User: Target, a type II toxin-antitoxin system VapC family toxin from Synechococcus elongatus: MIQLLIDTHILVWYLQADHHLDAKTAELLEDTRYDLNVSIVSIWEMAIKSGLGKLSLTIEFKDLKDLLGRLSIAVLPVEFEDIHEYLNLPFFNDHRDPFDRMLIAQSMRRSLRIVSNDSSFDLYNVDRIWI
Starting nanobody: QVQLVESGGGLVQAGGSLRLSCAASGFTPDILAVHWYRQAPGKEREWVAAIGFLVSLIHYADSVKGRFTISRDNAKNTVYLQMNSLKPEDTAVYYCNVKAVGENGGRVSYWGQGTQVTVSA

In silico complex, binder last:
């Protein structure tokens, strides 16, 4: 089973039926050949943005865990080995988001393919899928 | 036991309309989404449209946007594909594919047997 790691904003678009999520990406996320994963740091990023008023979630945050479970989307913890990989990531352009850096680290350490429209991930040795 | 029955196919002239149905029964626990696929003779199966059950996503392939409409009737556990302005290129066997979560928590899919759509010039 191929393992996918879903980028934070792709996850938000999927959960909220946002029109920015194109049809091929939606089909990919519903393809049963893949196991879907999201990082706990993406959940944390969503909480921060929601608390700052920069993200309006259509679902109550308290219900998010149950929704992810019903969608068969696993939530990956941050492990010490993920942090070690994170520490070794090179910096490009000095404005690299720490949440994105953790997603890259987890993708590399856990051999996950990452679903993201952000081509800056291609600076790293990650297998990025964008259709 | 899970069962999928497609219906509504047939022969229609170009410019005409058909409405396909996918009736699903025996699904526990959750249906995630229902997809329509089509396959013309000698060609690979092609994705057509999808409707989400837990998240309200509706998507269409570019080739059918504006002509096809996917919908569902929760009371009957049935998904419909309304096909308008049909073209000979739409000729294919149309398959309903239900994406669900199995009892083990894993993602699974189920296919119907298909319904033939033939569009004459």
């Amino acid at each position: 089973m191929i393992q996918l790691l879903i980028d934070t904003h792709i996850l938000v678009w999927y959960l909220q039926a946002d029109h920015h999520l194109d049809a091929k990406t939606a089909e990919l996320l519903e393809d049963t050949r893949y196991d879907l994963n999201v990082s706990i740091v993406s959940i944390w990023e969503m909480a921060i943005k929601s608390g700052l008023g920069k993200l309006s979630l259509t679902i109550e945050f308290k219900d998010l865990k149950d929704l992810l479970g019903r969608l068969s989307i696993a939530v990956l913890p941050v492990e010490f080995e993920d942090i070690h990989e994170y520490l070794n990531l090179p910096f490009f352009n000095d404005h690299r988001d720490p949440f994105d850096r953790m997603l890259i680290a987890q993708s590399m350490r856990r051999s996950l393919r990452i679903v993201s429209n952000d081509s800056s991930f291609d600076l790293y040795n990650v297998d990025r899928i964008w259709i | 036991q899970v069962q999928l029955v497609e219906s509504g196919g047939g022969l229609v002239q170009a410019g005409g309309s058909l409405r396909l149905s996918c009736a699903a029964s025996g699904f526990t626990p959750d249906i995630l989404a229902v997809h329509w696929y089509r396959q013309a003779p000698g060609k690979e199966r092609e994705w057509v449209a999808a409707i989400g059950f837990l998240v309200s996503l509706i998507h269409y392939a570019d080739s059918v946007k504006g002509r096809f409409t996917i919908s569902r009737d929760n009371a009957k556990n049935t998904v419909y594909l309304q096909m308008n302005s049909l073209k000979p290129e739409d000729t294919a066997v149309y398959y309903c594919n239900v994406k669900a979560v199995g009892e083990n928590g894993g993602r699974v899919s189920y296919w119907g047997q298909g319904t033939q759509v033939t569009v004459s010039a």
Where do they meet?

Expert: The binder's CDRs and some framework residues cover a largely helical patch, including the target's Tyr14, Leu15, Glu27, Glu30, Arg70 and Leu71. Numbering is sequential along each chain, without an antibody scheme. All structures here, and every gain or loss, are computational estimates rather than measurements.

User: I'm thinking about A33S in CDR1 with L57Y in CDR2. Worth it?

Expert: Probably, yes: a large binding gain is predicted. Ala33 only grazes the target's Glu30, whereas Ser33 hydrogen-bonds to it. Leu57 lies against the target's Tyr14, Ala17 and Leu21; Tyr57 instead meets Ala26 and also hydrogen-bonds to Glu30. Hydroxyls plausibly suit that carboxylate, although the binder's His35 loses its bond there. This mutant becomes the template, the design to build on and beat.

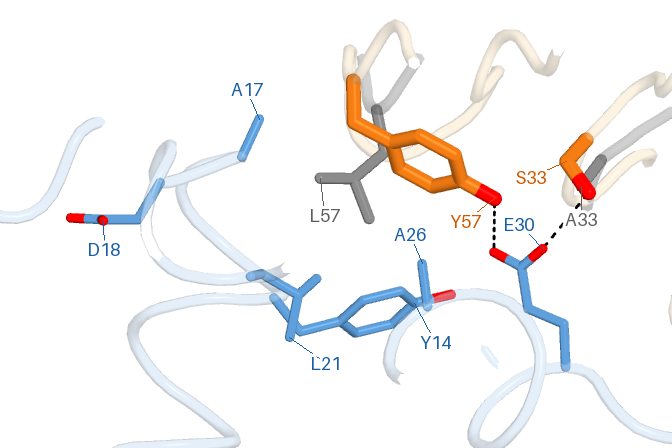
A33S and L57Y near the target's Tyr14, Ala26 and Glu30, with old side chains gray, new ones orange and target residues blue. The close-ups each come from a single predicted structure, whose polar contacts are dashed; the text follows the consensus of the predictions, so the two can differ.

User: Is binding impaired by V55L with S56Y, in CDR2?

Expert: Yes, it's predicted to be impaired. Leu55 keeps valine's contacts with the target's Tyr14 and Leu15 and adds Leu67 and Leu71, while binder residue 56 still just brushes Ala17. The extra bulk may disturb the loop, since the binder's His59 loses its hydrogen bond to the target's Leu21 backbone.

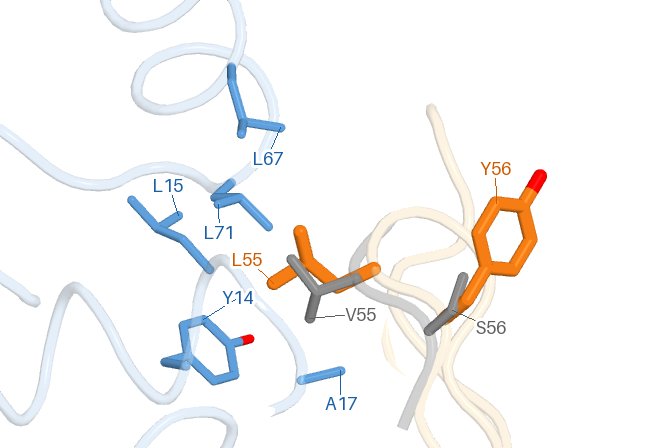
V55L and S56Y beside the target's Tyr14, Leu15, Ala17 and Leu71.

User: Compared with the template, does V101H with R107L, in CDR3, improve binding?

Expert: No, predicted binding declines sharply, and no reliable pose emerges. In the template, Val101 rests on the target's Ser72, and Arg107 hydrogen-bonds to the backbone of Leu29, Leu71 and Ser72. Leucine's side chain cannot donate such bonds, which may contribute.

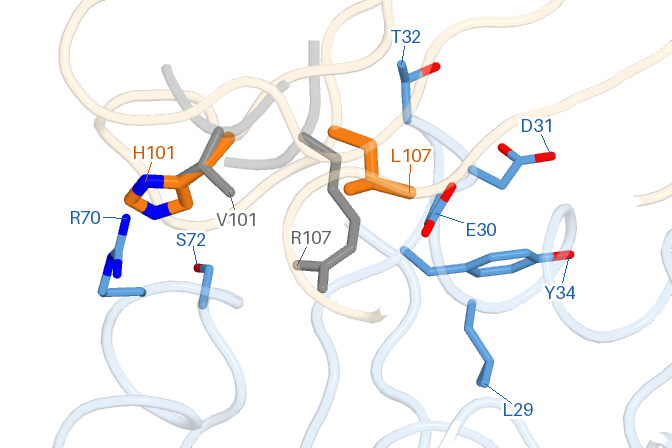
V101H and R107L laid onto the template's pose, near the target's Leu29 and Ser72.

User: Does V101Y with V108Y improve binding, or is it a liability?

Expert: It's a severe predicted liability, leaving the placement uncertain. These CDR3 valines touch the target's Ser72 and, faintly, Thr32. Large rings might crowd that edge or reshape the loop.

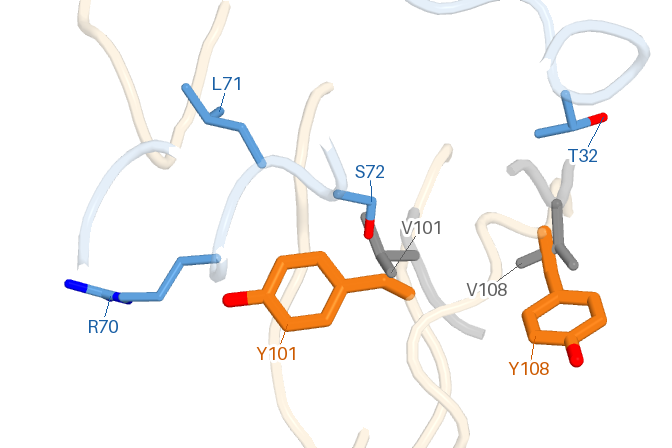
V101Y and V108Y near the target's Thr32 and Ser72.

User: For V55W with R107W, which way does binding move?

Expert: Downward, in the prediction, and the binder docks differently. Trp55 leaves the target's Tyr14 for a patch including Val12, Leu15 and Met46. Trp107 trades arginine's backbone bonds for one to the target's Tyr14. The new hydrophobic contacts apparently don't make up for the old arrangement.

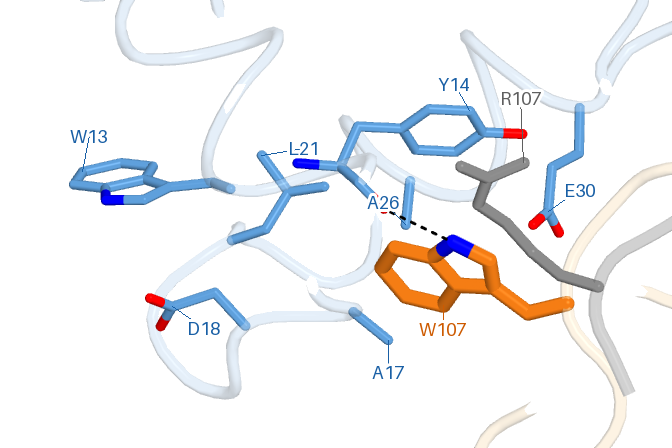
R107W near the target's Tyr14, Ala17 and Leu21, with the template laid onto the new pose.

User: Any binding penalty from D30S, in CDR1, with Y57L?

Expert: Yes, a heavy one is predicted. Asp30 forms a salt bridge with the target's Arg70, which uncharged Ser30 hardly reaches. Leu57 returns to the target's Tyr14 and Ala17, giving up the hydrogen bond to Glu30. Either loss could matter.

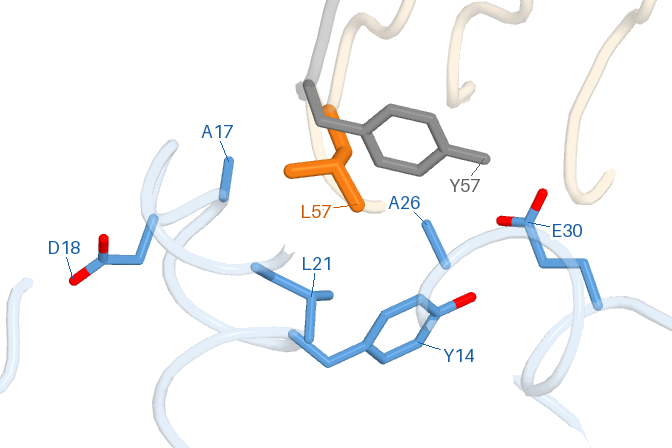
Y57L among the target's Tyr14, Ala17 and Glu30.

User: Is L32F in CDR1 with G105S in CDR3 worth trying?

Expert: Probably not; binding is predicted to fall steeply. Leu32 sits against the target's Glu30 and Leu71, while Phe32 meets Leu15, Leu67 and Leu71 in a shifted pose. Ser105 lacks glycine's backbone hydrogen bond to the target's Ser72, and the binder's Ser33 lets go of Glu30. Either position may have little spare room.

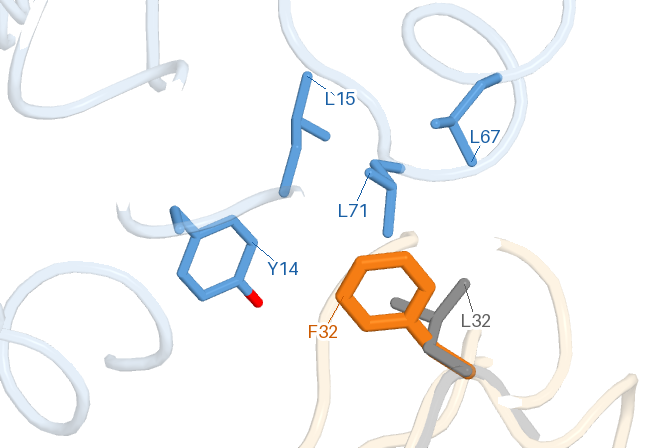
L32F near the target's Leu15, Leu67 and Leu71, with the template laid onto the new pose.

User: Does F53W with Y57L, both in CDR2, impair binding?

Expert: Yes, the prediction is weaker binding. Neither ring at binder position 53 touches the target consistently, and Leu57 again swaps the target's Glu30 for Tyr14, Ala17 and Leu21. That suggests Tyr57 matters, though an indirect effect of Trp53 remains possible.

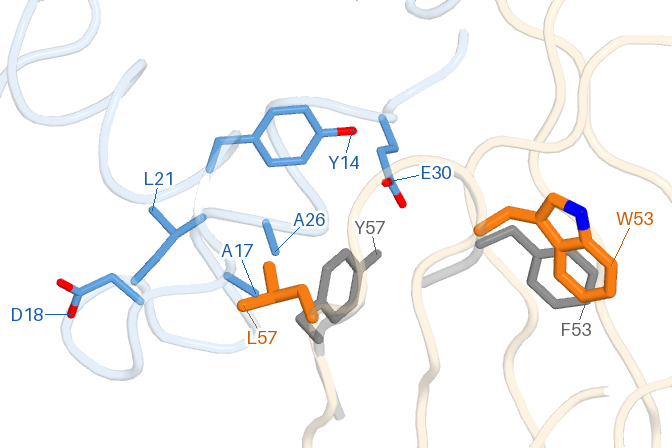
F53W and Y57L, with the target's Tyr14, Leu21 and Glu30.

User: Does Y57F with R107N bind better than the template?

Expert: No, it's predicted to bind far worse, with no dependable pose. Phe57 lacks the hydroxyl that bonds to the target's Glu30, and Asn107 is probably too short to bridge the backbone groups arginine reaches.

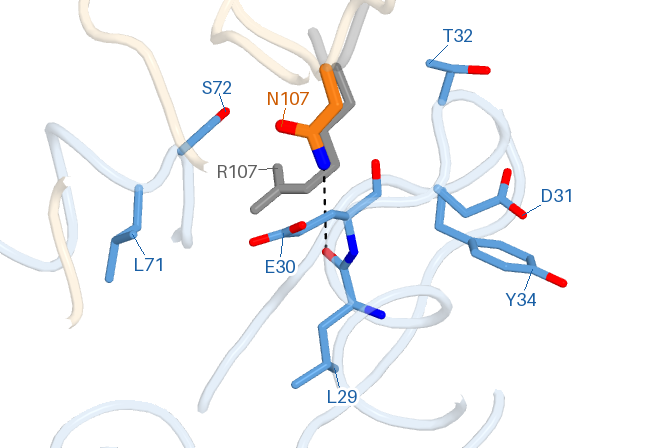
R107N near the target's Leu29, Leu71 and Ser72.

User: Is Y57E with R107S a help or a liability?

Expert: A major liability, as computed, with the pose unresolved. Glu57 would bring negative charge toward the target's Glu30, while Ser107 lacks arginine's reach and positive charge beside Glu30 and Asp31. Both could work against this acidic stretch.

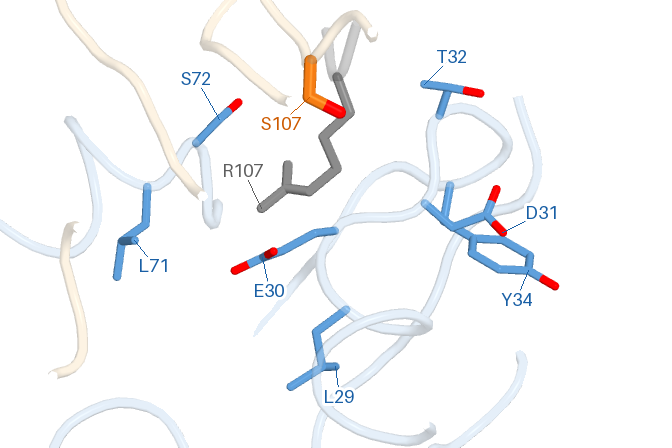
R107S laid onto the template's pose, near the target's Glu30, Asp31 and Ser72.

User: Which direction does binding take with S33Y and S56T?

Expert: Steeply downward, by prediction. The pose shifts, and Tyr33 bonds to the target's Tyr14 backbone instead of Glu30. Binder residue 56 skims the target's Thr58 rather than Ala17. Tyrosine keeps a hydroxyl but may be too long to stand in for Ser33.

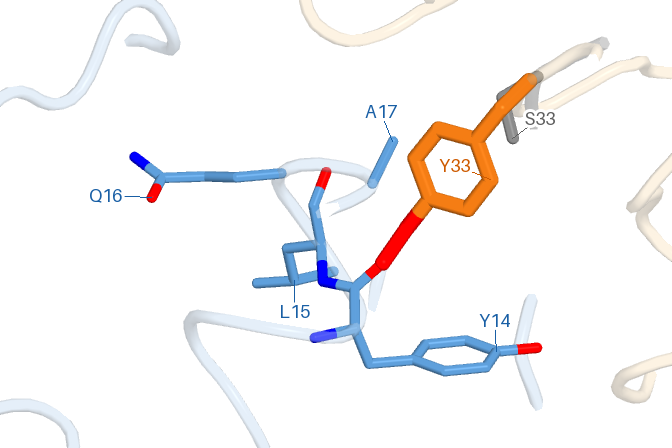
S33Y near the target's Tyr14 and Ala17, with the template laid onto the new pose.

User: Is there a penalty for S56G with S109E?

Expert: None; a bonus is predicted. In CDR3, Glu109 settles against the target's Thr32, which Ser109 scarcely touches in the template. Gly56, like serine, only brushes the target's Ala17. Longer reach at 109 or a more flexible CDR2 could help, but their effects aren't separated. This mutant is the new template.

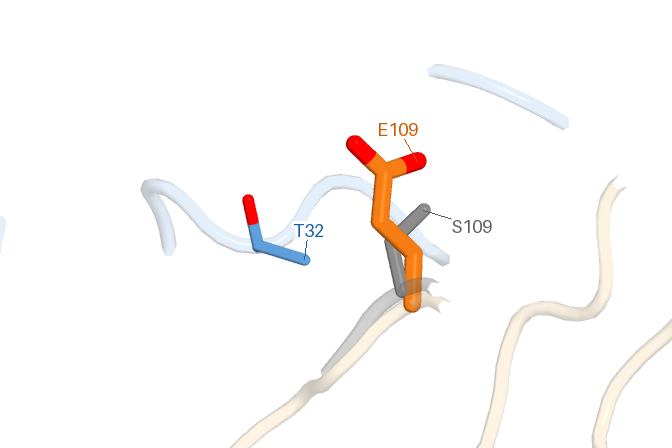
S109E beside the target's Thr32.

User: What about L32H with Y57M? Worthwhile?

Expert: Probably not; a large drop in binding is expected. His32 keeps the target's Leu71 but loses Glu30. Met57 still touches Glu30, without tyrosine's hydrogen bond or its contacts with the target's Ala17 and Ala26. A looser hold around Glu30 is a plausible cause.

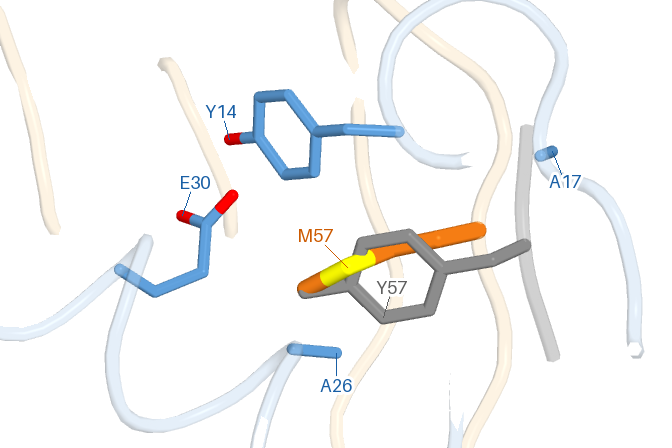
Y57M near the target's Ala17, Ala26 and Glu30.

User: Is binding harmed by L32M with L54F, in CDR1 and CDR2?

Expert: Yes, greatly, according to the prediction. Met32 keeps leucine's partners, the target's Glu30 and Leu71, and Phe54 likewise keeps Arg70 and Leu71. The contacts don't explain a drop this large.

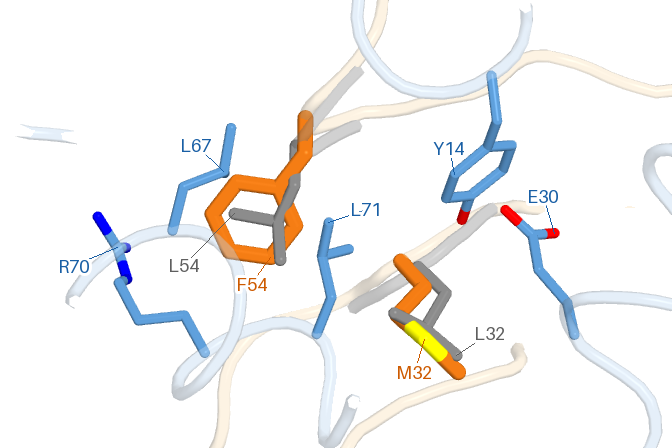
L32M and L54F around the target's Glu30, Arg70 and Leu71.

User: Against the template, does P29F with L32I, in CDR1, improve binding?

Expert: No, modelled binding declines. Binder residue 29 has no lasting contact either way, and Ile32 retains the target's Glu30 and Leu71. However, the binder's Val55 leaves Tyr14 and His59 loses its backbone partner, Leu21. Removing proline or moving leucine's branch might subtly reseat the binder.

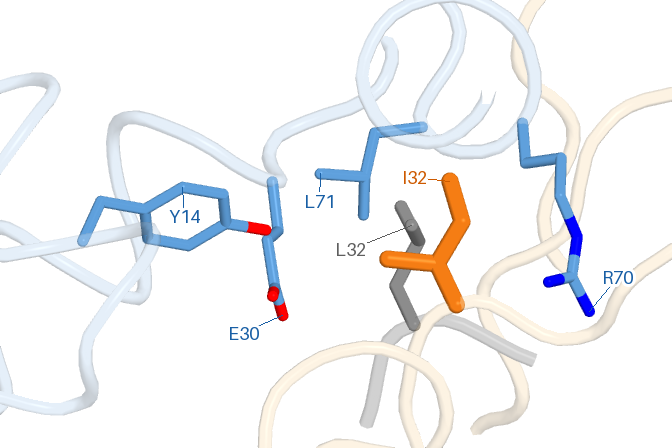
L32I near the target's Glu30 and Leu71.

User: Would D30E with Y57K be an improvement or a liability?

Expert: A large liability is predicted, and no trustworthy pose appears. The binder's residue 30 keeps its charge but lengthens, possibly misaligning the salt bridge to the target's Arg70. Lys57 could in principle pair with the target's Glu30, but lacks the ring that covers Ala17 and Ala26.

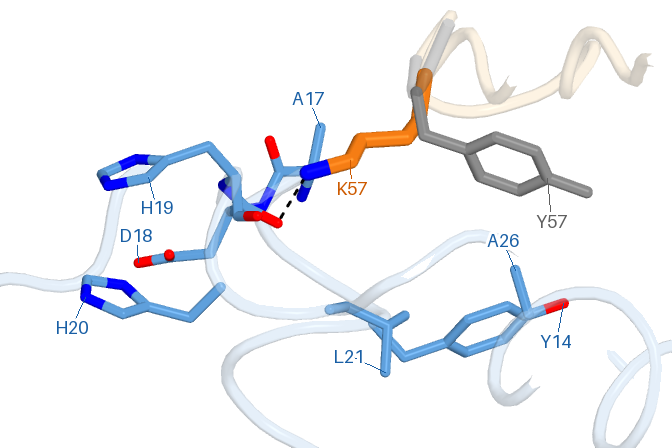
Y57K near the target's Tyr14, Ala17 and Ala26.

User: For L32Q with V55L, does binding go up or down?

Expert: Far down, in the prediction. Gln32 gains a hydrogen bond to the target's Leu71 backbone but leaves Glu30. Leu55 again adds the target's Leu67 and Leu71, and again the binder's His59 loses its bond to Leu21. The new contacts seem to come at the expense of overall fit.

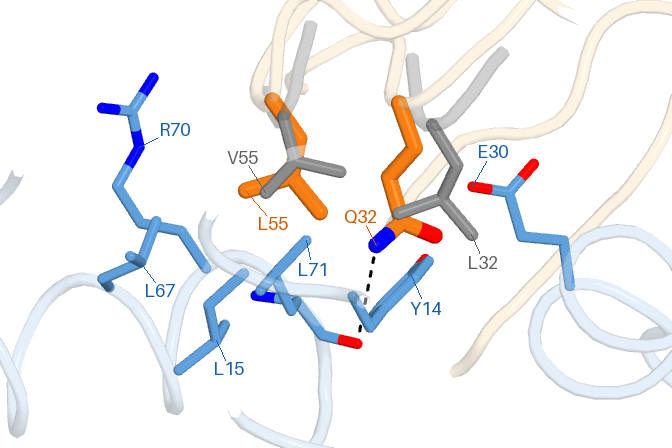
L32Q and V55L among the target's Leu15, Glu30, Leu67 and Leu71.

User: Which design comes out best?

Expert: The one carrying A33S, S56G, L57Y and S109E: QVQLVESGGGLVQAGGSLRLSCAASGFTPDILSVHWYRQAPGKEREWVAAIGFLVGYIHYADSVKGRFTISRDNAKNTVYLQMNSLKPEDTAVYYCNVKAVGENGGRVEYWGQGTQVTVSA
It's predicted to bind far better than the start, with moderate confidence in its interface.

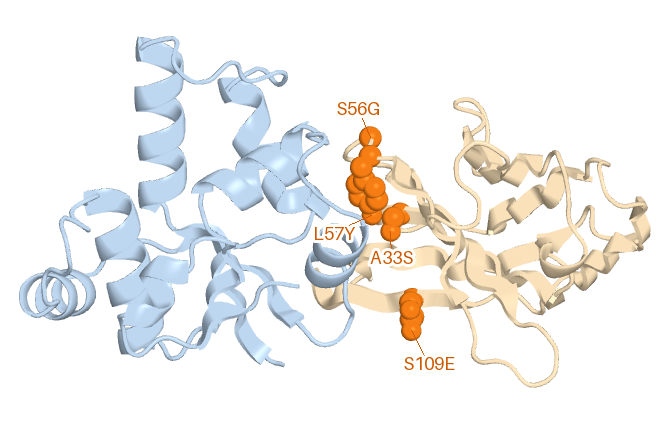
The final complex, target pale blue and binder pale orange, with A33S, S56G, L57Y and S109E as orange spheres.

User: So what does this target want from a binder?

Expert: Substitutions come in pairs, so individual preferences are inferred. The predictions favor hydroxyls directed at the target's Glu30, from a small Ser33 and an aromatic Tyr57. They favor Asp30 opposite the target's Arg70, and a long hydrogen-bond donor, Arg107, reaching the backbone of its Leu29, Leu71 and Ser72.

Modest aliphatic side chains suit the rest: the binder's Leu32 and Leu54 against the target's Leu71, Val55 against Tyr14 and Leu15, and Val101 against Ser72. Keep the binder's Gly105, and Gly56 together with Glu109.

Avoid replacing the binder's Leu32, Tyr57 or Arg107, or adding bulk at 33, 55 or 101. Extra hydrophobic contact alone doesn't bring better predicted binding here.